The target is a small DUF3173 domain-containing protein from Lactococcus, and the sequence used here may be a single domain of it. Its binding site combines a strand and loop near the N-terminus, the faces of nearby helices, and a loop near the C-terminus. The binder is a nanobody, numbered sequentially along its chain rather than by an antibody scheme. All structures and binding effects here come from evaluating computer-built interfaces, and none is measured.

Target sequence: MSQKLINKPIITSEDLEQLGIPPTQAKRVVHDAKKKAVSAGFTFYNGKQNFAPFKFICEIIGIGEVA

Starting nanobody: EVQLVESGGGLVQPGGSLRLSCAASGVISSINAMGWFRQAPGKGREFVATHGRSGSSPRTNYADSVKGRFTISRDNAGNSVYLQMNSLRAEDTAVYYCLFIRLDEGPELSLEAYWGQGTQVTVSS

Backbone model:
Amino acid sequence: MSQKLINKPIITSEDLEQLGIPPTQAKRVVHDAKKKAVSAGFTFYNGKQNFAPFKFICEIIGIGEVA
Amino acid sequence: EVQLVESGGGLVQPGGSLRLSCAASGVISSINAMGWFRQAPGKGREFVATHGRSGSSPRTNYADSVKGRFTISRDNAGNSVYLQMNSLRAEDTAVYYCLFIRLDEGPELSLEAYWGQGTQVTVSS
Repeated sequence: MSQKLINKPIITSEDLEQLGIPPTQAKRVVHDAKKKAVSAGFTFYNGKQNFAPFKFICEIIGIGEVA
Repeated sequence: EVQLVESGGGLVQPGGSLRLSCAASGVISSINAMGWFRQAPGKGREFVATHGRSGSSPRTNYADSVKGRFTISRDNAGNSVYLQMNSLRAEDTAVYYCLFIRLDEGPELSLEAYWGQGTQVTVSS
């Protein structure tokens, strides 16, 4: 049985690792989510942070159906 | 409670094919991403493939080492994901784990990850 839950408005690459996602993939997810945040006007995320807003993490992982 | 059941692993010769299946019990209408990871002996778990939900376009990603050989798909009911593995090589030998991700953007902002128990794939002469 492998169910893991994260309930946070800001998601780090380490949070994704704790879900069982390998470090390289976790960093890629956060990196891509940060790029989406910058494109949406949140230019704070155009730095070296290892975290991104929950909303943009969802879009990378596939929850955010474009609609 | 969601539980994942993997199947389809086994022993196969190099160049052969296998099809892995992963089915979720306890249907979740909001499963948004499904994927496969693998872990070879003495190594960390590595990404293989993901299939994300898309309104008009499927969003699939593959590790470079499997592109062109593996194909991920899901049924339209949304509770099963498949991995078609062709042209198998010795380096594909690993335990393959499926992953389902459910996201809830309500007031609680929850991310749930469900991992299977793994299925062994062995590619050997």

In the starting model, the binder's CDR3 loop lays Ile101, Leu103, Leu109, Leu111 and Ala113 against a hydrophobic surface formed by target Leu19, Phe54, Cys58, Ile61 and Ile63. CDR2 reaches target Glu59 and Glu65, while framework residues cover the target from Leu19 to Gln25. Each round makes two swaps in the current lead, the best design so far, so an outcome belongs to the pair.

Round 1 combines G52R in CDR2 with L111S in CDR3, and the pair is predicted to destabilize the complex. Binder Leu111 rests against target Leu19 and Phe54, whereas Gly52 only grazes target Gly62. The variant cannot be placed with confidence, so any explanation is an inference: a small, polar serine probably leaves the hydrophobic patch uncovered, and arginine may crowd a spot that held no side chain.

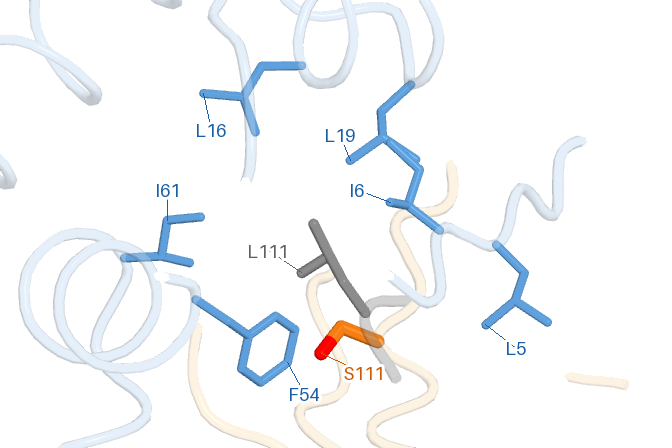
L111S near target Leu19 and Phe54, with the variant laid onto the earlier design's pose, the old side chain gray, the new one orange and target residues blue. These views use one predicted model apiece and draw its polar contacts as dashes; a bond that most other predictions lack is treated as absent in the text.

Round 2 brings I31L in CDR1 and I101M in CDR3, which together score above the current lead. Binder residue 31 has no steady contact in either form, and Met101 sits against target Ile61 just as isoleucine did. Elsewhere, binder Ser54 gains contact with target Ile63 and a hydrogen bond to the Gly64 backbone, while binder Leu103 leaves target Cys58. The benefit may lie in this resettling. Both swaps are carried forward.

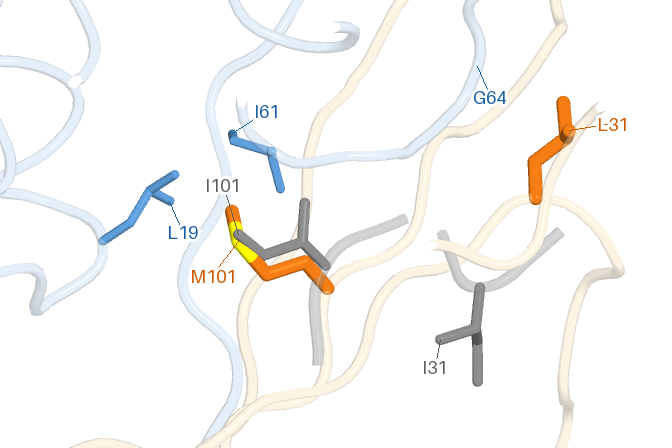
I101M and I31L, with target Leu19, Ile61 and Gly64.

In round 3, R59N and A113Q are computed to be strongly unfavorable. In the current lead, binder Arg59 only brushes target Glu59 and Gly62. Binder Ala113 is more engaged, making a backbone hydrogen bond with target Gln3 and setting its methyl group against Leu19. No reliable pose emerges for the variant, but a longer, polar glutamine plausibly fits this close contact poorly.

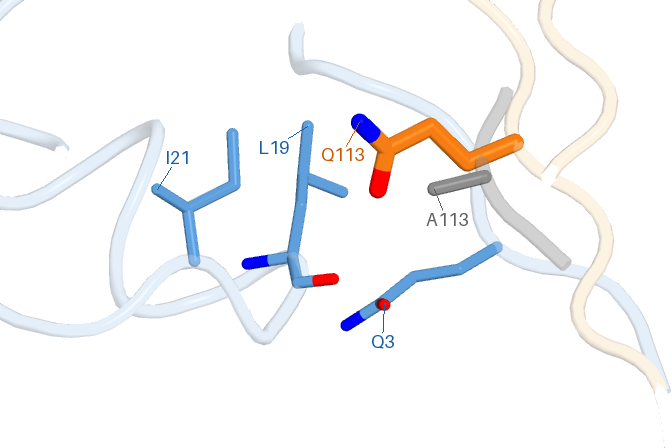
A113Q beside target Gln3, Leu19 and Ile21.

Round 4 pairs L103D with L109V and scores below the current lead. Both binder leucines lean on target Phe54, and Leu109 also forms a backbone hydrogen bond with target Asn7. The variant's placement is uncertain. Aspartate would bring a negative charge up to an aromatic ring and valine has less reach, so either could weaken the cover over Phe54.

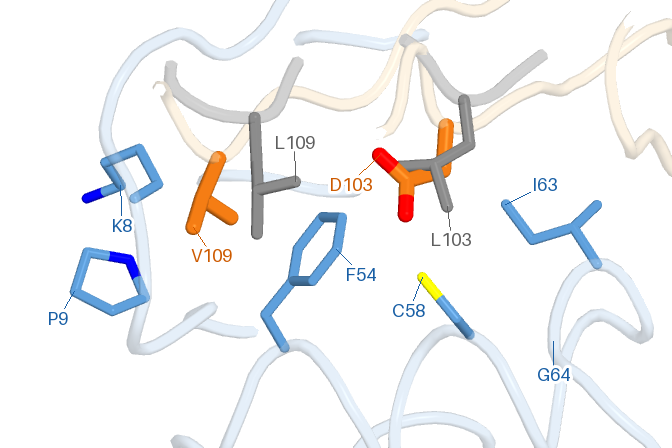
L109V and L103D, with target Lys8, Pro9, Phe54, Cys58 and Ile63.

S54N and A113G, in round 5, are predicted to destabilize the complex severely. Binder Ser54 touches target Ile63 and bonds to the Gly64 backbone, an arrangement the larger asparagine may not reproduce. Glycine at binder position 113 removes the methyl that meets target Leu19 and makes the backbone more flexible where it pairs with Gln3. Without a dependable pose, both explanations remain tentative.

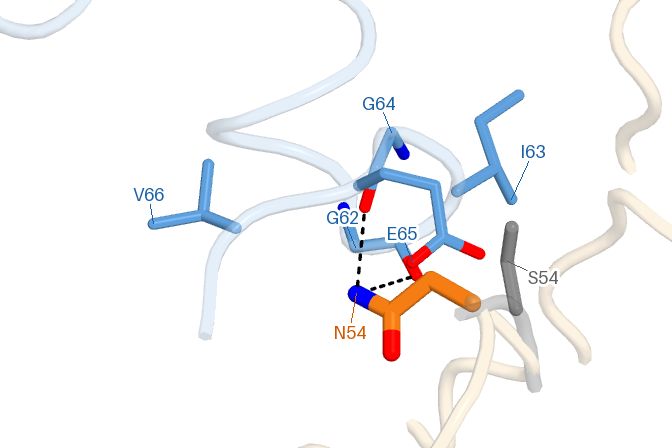
S54N along the target segment from Gly62 to Val66.

Round 6 introduces S110N and E112D, and the result is computed to be unfavorable. Binder Ser110 lies against target Ile6, and binder Glu112 forms a salt bridge with target Lys4. Aspartate keeps the charge but is one carbon shorter and may fall short of its partner, while asparagine adds bulk beside Ile6. The model offers no trustworthy arrangement to check either idea.

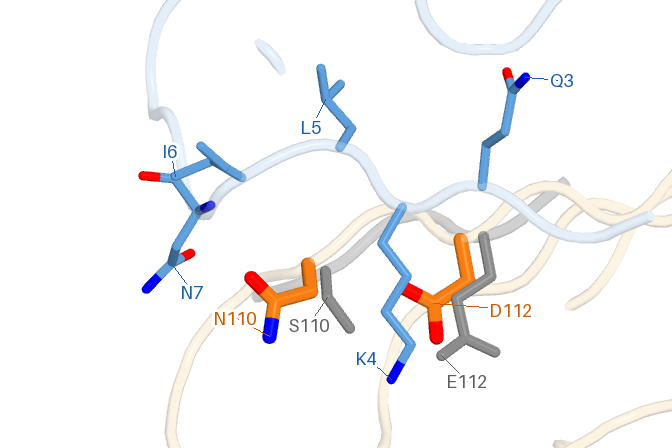
S110N and E112D beside the target stretch from Gln3 to Asn7.

Round 7, with L109I and S110R, scores below the current lead. Binder Ile109 still reaches target Phe54 but lacks leucine's backbone bond to Asn7. Binder Arg110 gives up serine's contact with target Ile6 and brings its positive charge close to target Lys4. A lost hydrogen bond and repulsion between like charges could each contribute.

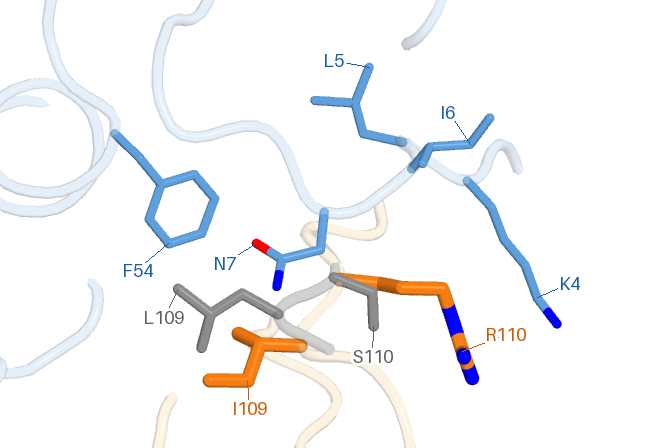
L109I and S110R, with target Lys4, Ile6, Asn7 and Phe54.

In round 8, P107G and L109F are predicted to stabilize the complex substantially. Binder residue 107 makes no lasting contact before or after. Binder Phe109 keeps leucine's hold on target Phe54, spreads across Asn7, Lys8 and Pro9, and adds a backbone hydrogen bond with Lys8 to the one with Asn7. Binder Ser110 also gains a bond to the target Asn7 backbone. The broad aromatic ring seems to fill this corner better, although glycine may help the loop adjust. This design becomes the current lead.

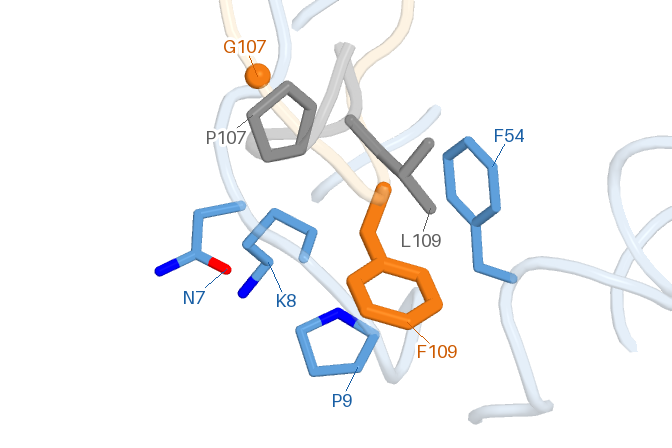
L109F and P107G, with target Asn7, Lys8, Pro9 and Phe54.

Round 9 applies G55S and M101I, a combination computed to be favorable. Binder Ser55 just reaches target Glu65, where glycine had no steady contact. Restoring Ile101 trades methionine's contact with target Ile21 for one with Ile63, keeping Ile61. Each direction of the exchange at 101 has now accompanied a predicted gain, so the partner swaps or the surrounding loop may matter more than the choice between these two hydrophobic residues. Both swaps are kept.

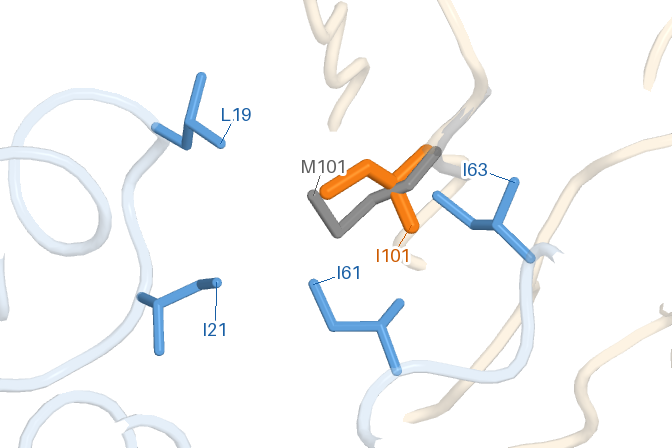
M101I among target Leu19, Ile21, Ile61 and Ile63.

With N32V and F109D, round 10 falls far below the current lead. Binder Asn32 in CDR1 only skims target Gly62 and Ile63, whereas Phe109 covers target Asn7, Lys8, Pro9 and Phe54. The variant finds no convincing pose. Replacing that ring with a short, charged group is the likelier cause, even with a target lysine nearby.

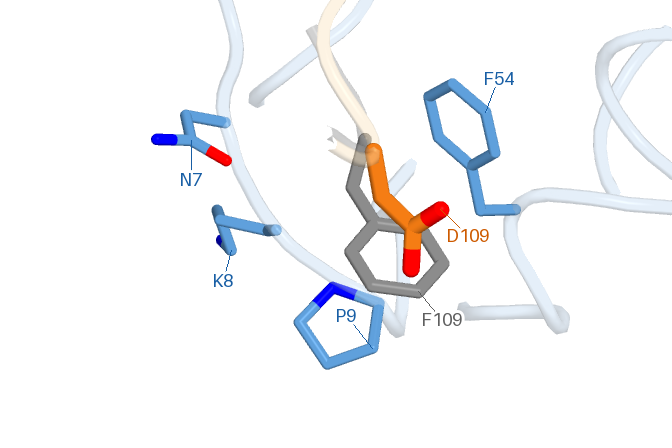
F109D beside target Asn7, Lys8, Pro9 and Phe54.

Round 11 makes S55G and F109I, which are computed to be highly unfavorable. Binder residue 55 stays marginally in touch with target Glu65. Binder Ile109 keeps target Phe54 and the Asn7 backbone bond, but loses the Lys8 bond and the packing from Asn7 to Pro9. Binder Ser110 loses its bond to target Asn7, and the salt bridge to target Lys4 passes from binder Asp104 to Glu112. Hydrophobicity alone appears insufficient at 109.

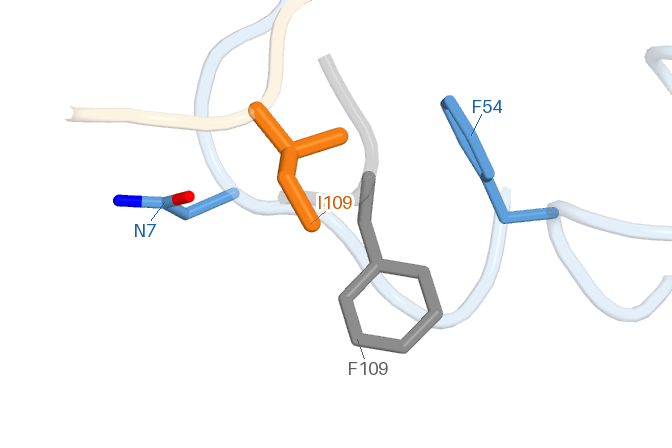
F109I near target Asn7 and Phe54, with the old binder laid onto the new pose.

L31S and F109P follow in round 12 and are predicted to destabilize the complex greatly. Binder residue 31 grazes target Ile63 either way. Binder Pro109 retains only target Phe54, and both backbone bonds disappear, consistent with proline's constrained backbone and missing amide hydrogen. Binder Ser110 and Glu112 also lose their hydrogen bonds to target Asn7 and Ser2, suggesting that the disturbance travels along the loop.

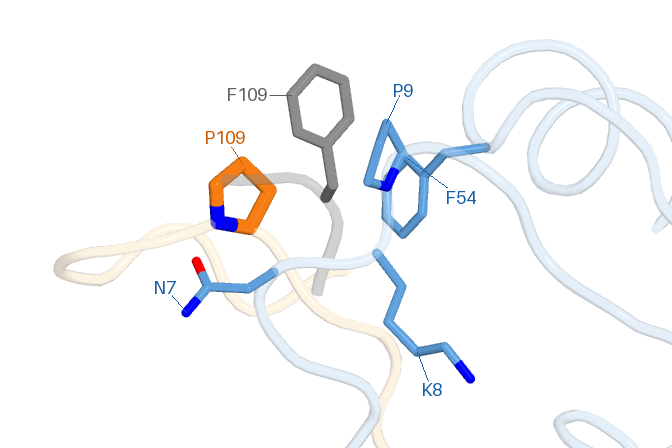
F109P with target Asn7, Lys8, Pro9 and Phe54.

Round 13 joins E112D to A113Y and scores far below the current lead. Binder Glu112 now hydrogen-bonds to target Ser2 and lies against Lys4, contacts a shorter aspartate may miss. Tyrosine probably overfills the space binder Ala113 occupies between target Gln3 and Leu19, though the variant's pose is unresolved. Glutamine, glycine and tyrosine at 113 have all accompanied large predicted losses, pointing to a preference for alanine without isolating it.

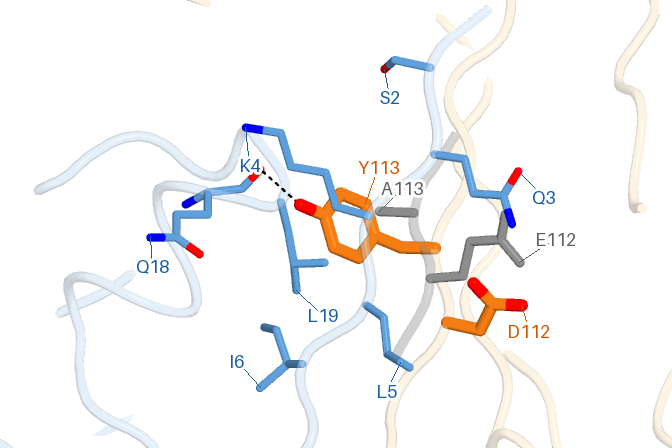
A113Y and E112D, with target Ser2, Gln3, Lys4 and Leu19.

In round 14, L31F and E112L are computed to be very unfavorable. Binder Phe31 scarcely touches target Ile63, like the leucine before it. Binder Leu112 cannot make glutamate's hydrogen bond to target Ser2 and shifts onto Gln3 and Leu5. Binder Asp104 loses its salt bridge to target Lys4, and binder Ile101 leaves target Ile61. The new hydrophobic contacts apparently do not make up for these losses.

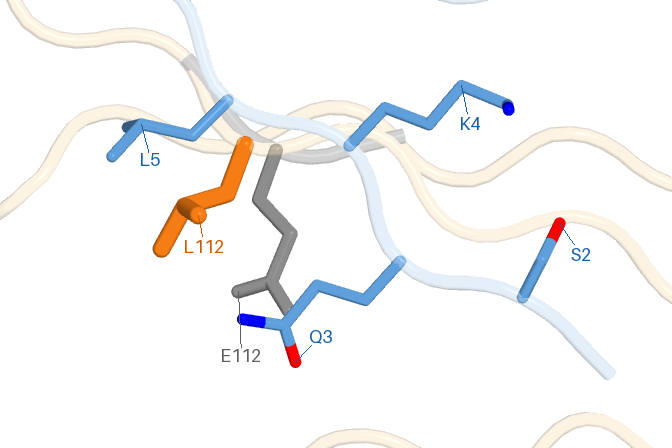
E112L beside target Ser2, Gln3, Lys4 and Leu5.

Round 15 tries L103K and F109Y, and the pair scores about level with the current lead. Binder Tyr109 reproduces phenylalanine's contacts, including both backbone bonds. Binder Lys103 keeps target Phe54 and Ile63 and adds Cys58, presumably using the hydrocarbon part of its side chain as leucine does. CDR2 gains contacts with target Glu65 and Val66, while binder Asp104 packs less against target Lys4. Neither swap is adopted.

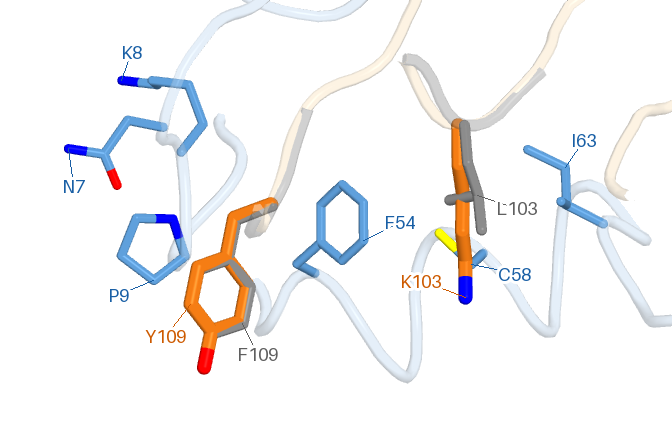
F109Y and L103K, with target Asn7, Lys8, Pro9, Phe54, Cys58 and Ile63.

R53Y and S55D, in round 16, leave the predicted stability essentially unchanged. Binder Arg53's backbone bond with target Gly62 dwindles to a light touch with tyrosine, and binder Asp55 loses serine's faint contact with target Glu65. These CDR2 contacts seem to contribute little, and the current lead stays.

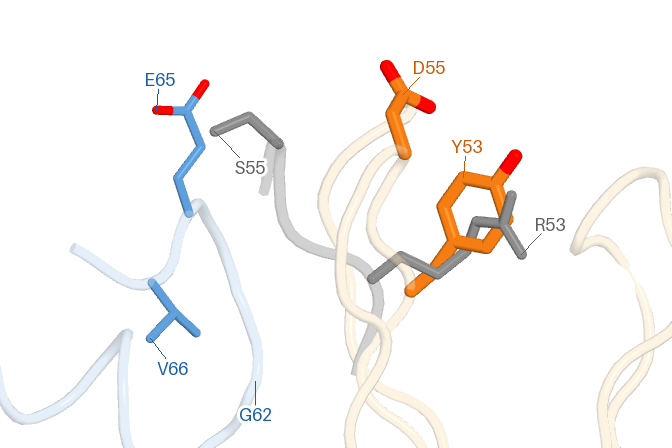
R53Y and S55D near target Gly62, Glu65 and Val66.

The best design overall is the one from round 9, which differs from the start by I31L, G55S, P107G and L109F. It scores far above the starting nanobody, and its predicted interface is moderately confident.

Final nanobody: EVQLVESGGGLVQPGGSLRLSCAASGVISSLNAMGWFRQAPGKGREFVATHGRSSSSPRTNYADSVKGRFTISRDNAGNSVYLQMNSLRAEDTAVYYCLFIRLDEGGEFSLEAYWGQGTQVTVSS

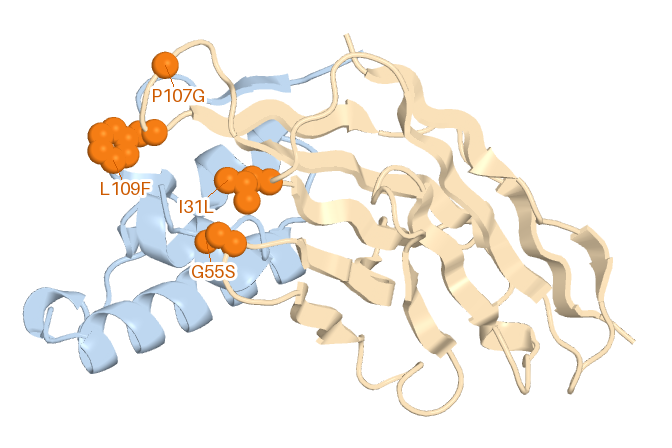
The whole final complex, with the target pale blue, the binder pale orange and the side chains that differ from the start as orange spheres.

For this target, the predictions favor a CDR3 that runs along the N-terminal segment, making backbone hydrogen bonds from binder positions 109, 111 and 113 while covering the neighboring hydrophobic surface. The clearest preference is an aromatic ring at 109, phenylalanine or apparently tyrosine, spanning target Asn7 to Pro9 and Phe54. Around it, they favor leucine at 111 against target Leu19 and Phe54, alanine at 113, a small serine at 110, and acidic Glu112 and Asp104 facing target Lys4.

Binder position 101 suits a hydrophobic side chain against target Ile61, and 103 one with enough hydrocarbon to cover target Phe54 and Ile63. Framework Phe37, Phe47 and Trp115 complete the modelled interface but are never varied, and the CDR2 positions 53 and 55 look more forgiving. With the caution that every swap has a partner, the predictions argue against aspartate at 103 or 109, proline or smaller branched residues at 109, serine at 111, a positive charge at 110, shortening or neutralizing Glu112, and making Ala113 either larger or smaller.